Client: The target is enamine deaminase RidA: MMPRKSIFPYKSSKPSGFSPGVIANNVLFISGQVPVNSEGVTVGIGSCLEQARQCFSNIDEILISAGGTMDDLTKITAFLVNAGDYDDYAKVRLELFPEGGPASSTVFISGLVSSDFLIEIEAFAVLGE

The starting nanobody, numbered sequentially along its chain like the target, is: QVQLQESGGGLVQPGGSLRLSCAASGFTFSKYNMYWVRQAPEKGLEWVSVISPSLGNTYYADSVKGRFTVSRDNAKNTLYLQMNSLKPEDAAQYYCAKGERGRGEPLKGVRGQGTQVTVSS

Consultant: The structures and outcomes we discuss are a structural model's predictions, likely but unverified by measurement.

Client: If the first round's edit, V50Y in the binder's CDR2, is adopted, is it worth keeping for binding?

Consultant: No, predicted binding declines with it. V50 rests against target Y10 and I64, and tyrosine touches the same pair. The larger ring finds no new partner, so the starting design remains our reference, the best so far.

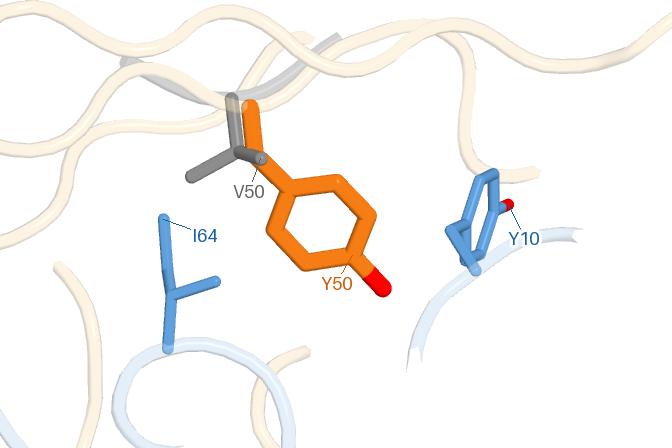
V50Y beside target Y10 and I64, with the old side chain gray, the new one orange and target residues blue. The close-ups each come from a single predicted structure, whose polar contacts are dashed; a bond that most other predictions lack is treated as absent in the text.

Client: Claim: the V50W variant is a better binder than the reference. Agree or disagree?

Consultant: Disagree; it is predicted to bind far worse. Valine's packing against target Y10 and I64 gives way to a complex that cannot be modelled reliably. With both aromatics losing, I infer that this spot suits a compact side chain.

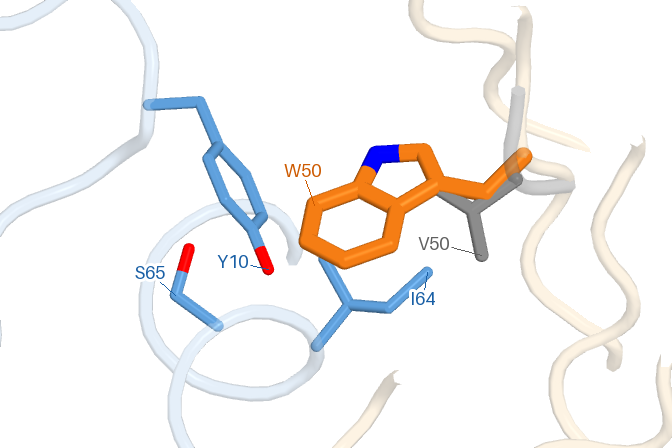
V50W with target Y10, I64 and S65.

Client: Does S52L, in CDR2, bring about stronger binding than the reference has?

Consultant: No, modelled binding weakens sharply. S52 hydrogen-bonds to target D60 and lies against I64. The variant has no dependable placement, but leucine lacks the hydroxyl for that bond and would probably put nonpolar bulk beside a charged group.

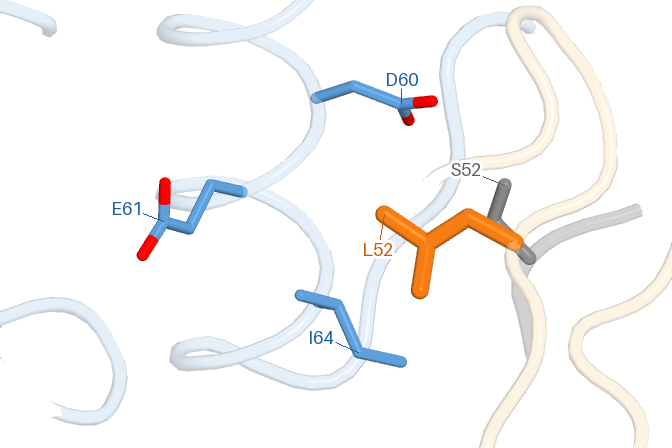
S52L with target D60, E61 and I64.

Client: Is this round's CDR2 edit, Y59R, worth keeping?

Consultant: Yes, predicted binding improves, and this becomes the reference. Tyrosine lies against target Y10, E61 and I64, whereas arginine only grazes P9, I64 and S65. Binder N57 gains contact with target E61, while the binder's framework W47 loses target Y10. A positive charge near the acidic E61 may help, but these light contacts do not explain the gain well.

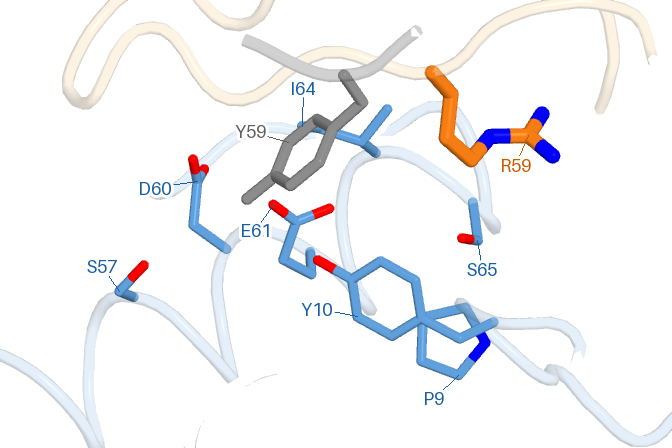
Y59R with target P9, Y10, S57, D60, E61, I64 and S65.

Client: Claim: S54F, in CDR2, makes a better binder than the reference. Do you agree?

Consultant: I disagree; it is predicted to be about equal. Serine touches target M70, and phenylalanine reaches L96 as well. The ring is chemically compatible with those hydrophobic neighbours, but brings no clear benefit, so S54 stays.

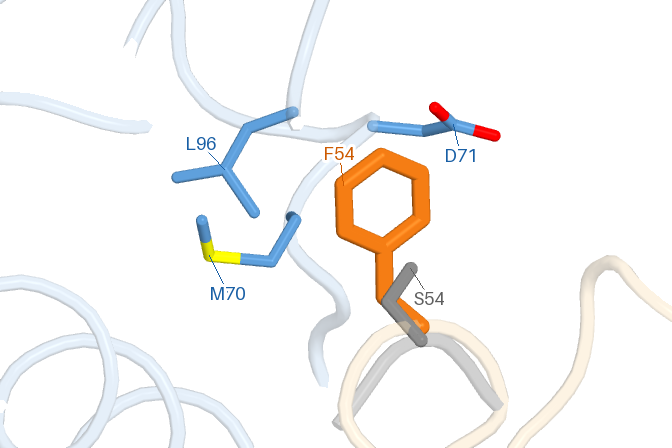
S54F with target M70, D71 and L96.

Client: Does N57R, in the same loop, strengthen binding?

Consultant: No, computed binding weakens greatly. Binder N57 hydrogen-bonds to target D60 and to both the backbone and side chain of target S57, while resting against E61. With arginine, no trustworthy arrangement emerges. Despite the nearby acids, it is probably too long to reproduce the short amide's bonds to this helix.

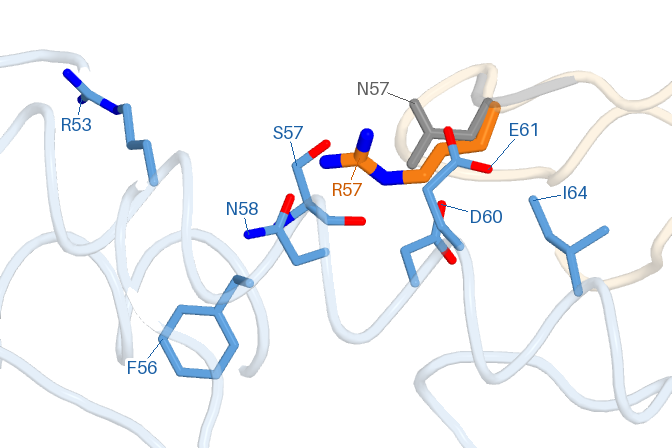
N57R, laid onto the earlier design's pose, with target residues including S57, D60 and E61.

Client: If N33D is adopted in CDR1, is it worth keeping?

Consultant: No, predicted binding declines steeply. N33 hydrogen-bonds to the backbone of target G68, and the variant's position on the target is uncertain. Aspartate is similar in size, so the likely trouble is its negative charge or its inability to donate a hydrogen bond.

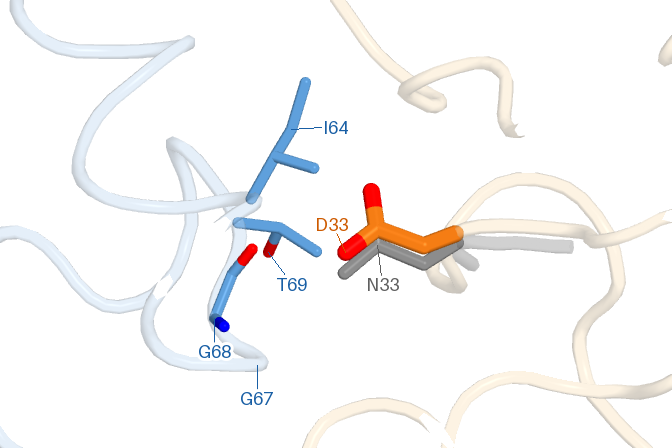
N33D with target I64, G67, G68 and T69.

Client: This round's claim: N57M binds better than the reference. Agree or disagree?

Consultant: Disagree; it is expected to bind much worse, and the model cannot settle on how it sits. Methionine is flexible and uncharged, but cannot replace the amide's hydrogen bonds to target S57 and D60. That suggests arginine's problem here goes beyond charge.

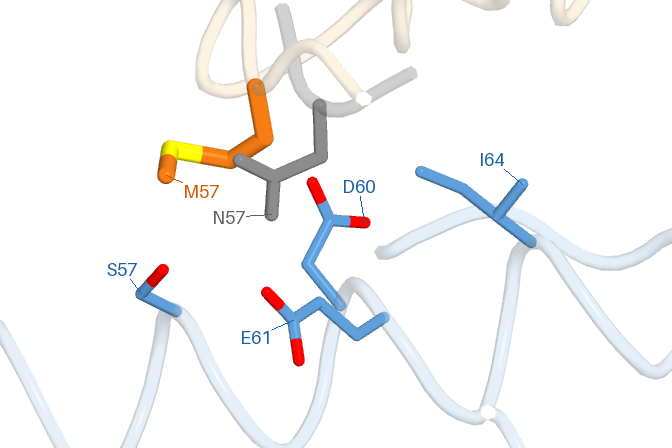
N57M with target S57, D60, E61 and I64.

Client: Does G104A, in CDR3, bring about stronger binding?

Consultant: Yes, stronger binding is predicted, and the edit joins Y59R in the reference. Glycine just brushes target G67; alanine lightly touches I64, S65 and A66 too, at the end of the target helix. Binder G102 also gains a backbone-to-backbone hydrogen bond with target G67. Replacing flexible glycine may steady the loop in a shape that permits this bond.

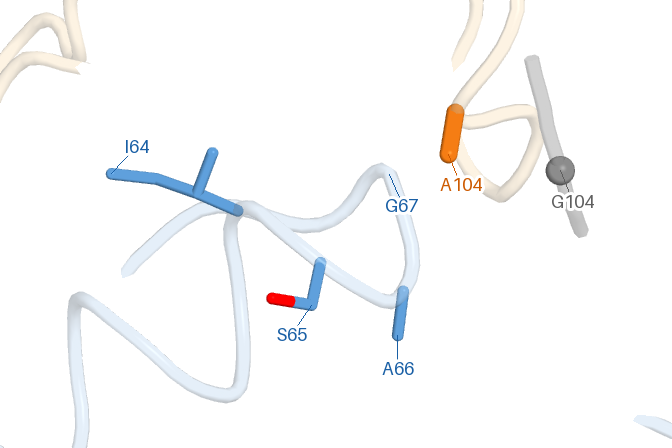
G104A with target I64, S65, A66 and G67.

Client: Would S52R be worth keeping for binding purposes?

Consultant: No, modelled binding drops a long way. Arginine could in principle pair with target D60, serine's hydrogen-bond partner, but the variant yields no reliable complex. Since leucine also fails, the space beside target D60 and I64 probably calls for something small.

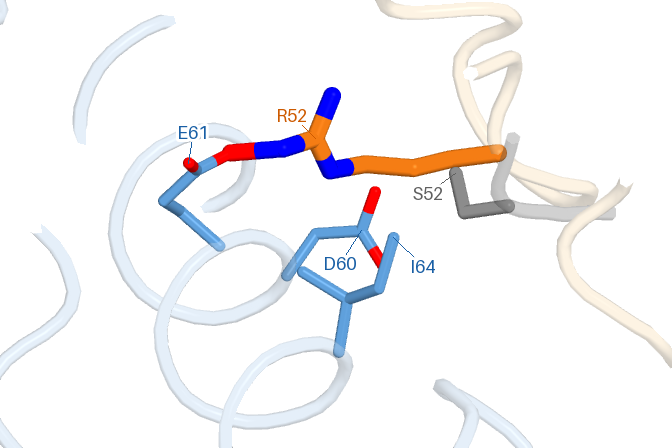
S52R with target D60, E61 and I64.

Client: Claim: the N33Y variant outbinds the reference. Agree or disagree?

Consultant: Disagree; the prediction is far worse. Tyrosine trades the bond to target G68 for hydrogen bonds to D60 and the M70 backbone, and presses against D60, I64 and T69. The binder shifts, gaining contacts through its R59, G102 and A104. However, binder K31 loses its salt bridge to target D71, and binder S52 and P53 come away from target I64 and T69, respectively. The new contacts apparently cannot repay that disruption.

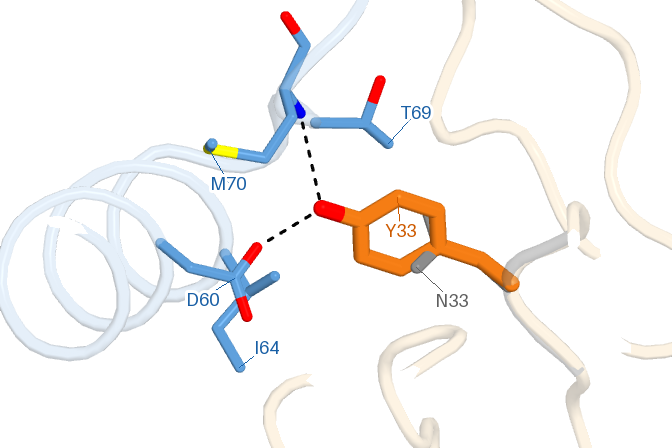
N33Y, with the old binder laid onto the new pose, beside target D60, I64, T69 and M70.

Client: Does A104S give stronger binding in this round?

Consultant: No; predicted binding roughly matches the reference. Serine skims the same target stretch as alanine, I64 through G67, and its hydroxyl adds no hydrogen bond to the target. Either small residue seems acceptable, and A104 stays.

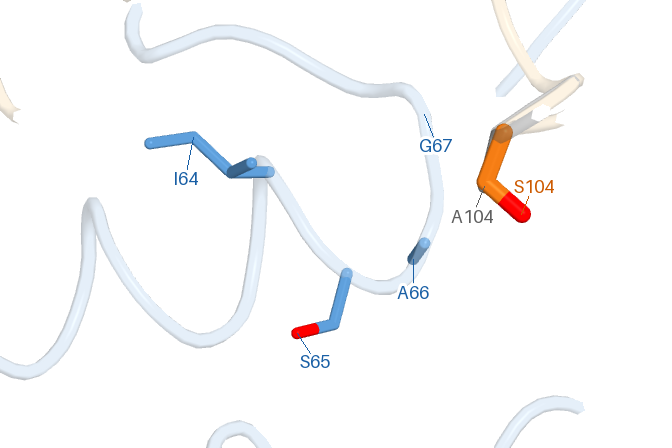
A104S with target I64, S65, A66 and G67.

Client: If R59Y restores the original tyrosine, is that worth keeping?

Consultant: No, computed binding declines. In the current reference, R59 is more engaged than when first introduced: it forms a salt bridge with target E61 and hydrogen-bonds to S65 and the P9 backbone. Tyrosine exchanges these for packing against target Y10, E61 and I64. Binder N33 and V50 gain some packing, while binder N57 loses its contact with E61. The polar links appear more valuable, so R59 stays.

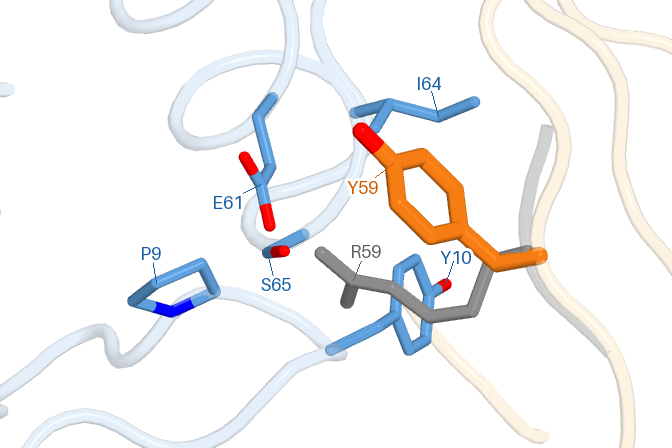
R59Y with target P9, Y10, E61, I64 and S65.

Client: Claim: R101K, in CDR3, makes a better binder than the reference. Do you agree?

Consultant: I agree, it is predicted to bind better, and it enters the reference. Lysine keeps arginine's salt bridge with target D72 and adds a hydrogen bond to T69, while binder R59 gains packing against target I64. The smaller charged tip may fit more neatly between its two partners.

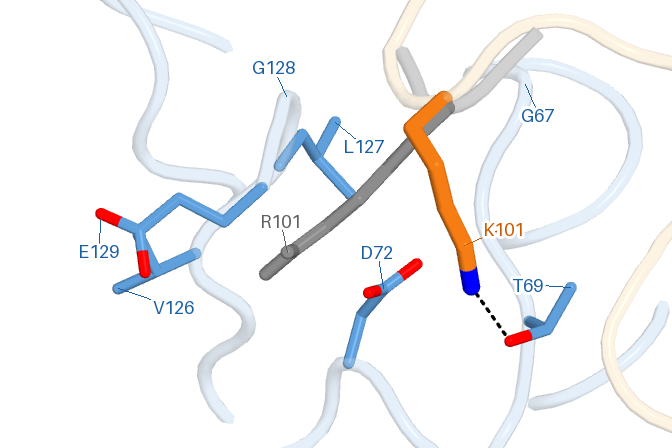
R101K with target residues including G67, T69, D72 and G128.

Client: Does N57H bring about stronger binding than the reference has?

Consultant: No, binding is predicted to weaken severely. Histidine still hydrogen-bonds to target S57 and D60 and touches E61, but the bond to the S57 backbone disappears. Binder L55 also loses contact with target S57, and binder R59 with target I64. The ring may disturb a precise fit, though these modest changes only partly explain so large a drop.

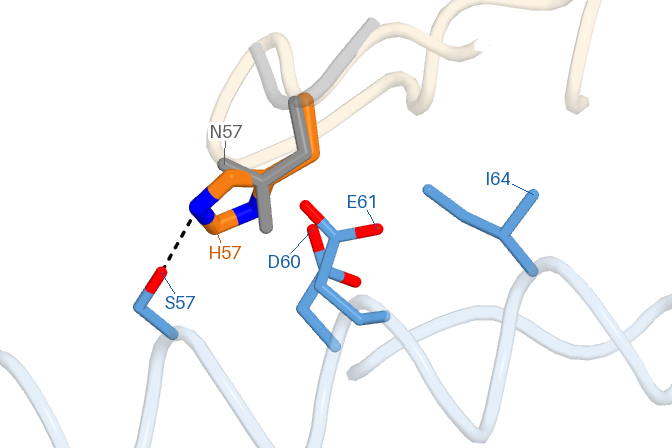
N57H with target S57, D60, E61 and I64.

Client: If R59L is adopted, is it worth keeping?

Consultant: No, expected binding declines, and the reference stands. Leucine retains only the packing against target I64, giving up the E61 salt bridge and the hydrogen bonds to P9, E61 and S65. Binder L55 loses target S57, and binder K101 its bond to target T69. As with tyrosine, packing seems a poor substitute for arginine's polar reach.

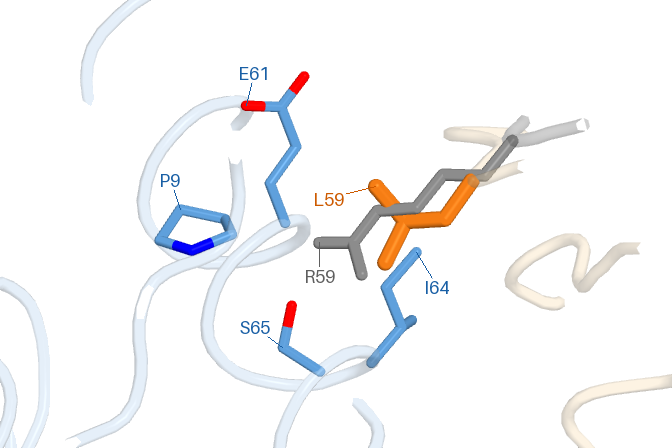
R59L with target P9, E61, I64 and S65.

Client: Which design comes out best overall?

Consultant: The one carrying Y59R, G104A and R101K, which has a confidently modelled interface and is predicted to bind far better than the start: QVQLQESGGGLVQPGGSLRLSCAASGFTFSKYNMYWVRQAPEKGLEWVSVISPSLGNTRYADSVKGRFTVSRDNAKNTLYLQMNSLKPEDAAQYYCAKGEKGRAEPLKGVRGQGTQVTVSS

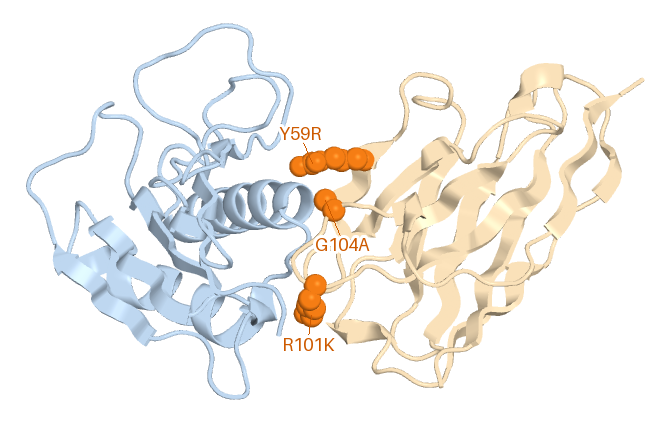
The whole final complex, with the target pale blue, the binder pale orange and the side chains changed by Y59R, G104A and R101K as orange spheres.

Client: So what does this target want from a binder?

Consultant: The predictions favor well-placed positive charges facing its acids: binder K31 at target D71, R59 at E61, and K101 at D72. Arginine beats tyrosine and leucine at binder position 59, while lysine beats arginine at 101.

They also favor short polar side chains where the fit looks tight: binder N33 at the target's G68 backbone, S52 at D60, and N57 at target S57 and D60. Compact V50 on the binder suits target I64, and alanine or serine at binder position 104 suits the end of that helix.

Avoid large aromatics at binder position 50, aspartate or tyrosine at 33, and bulkier residues at 52 or 57, even positively charged ones. On this surface, extra contacts appear to help only when the existing hydrogen bonds and salt bridges survive.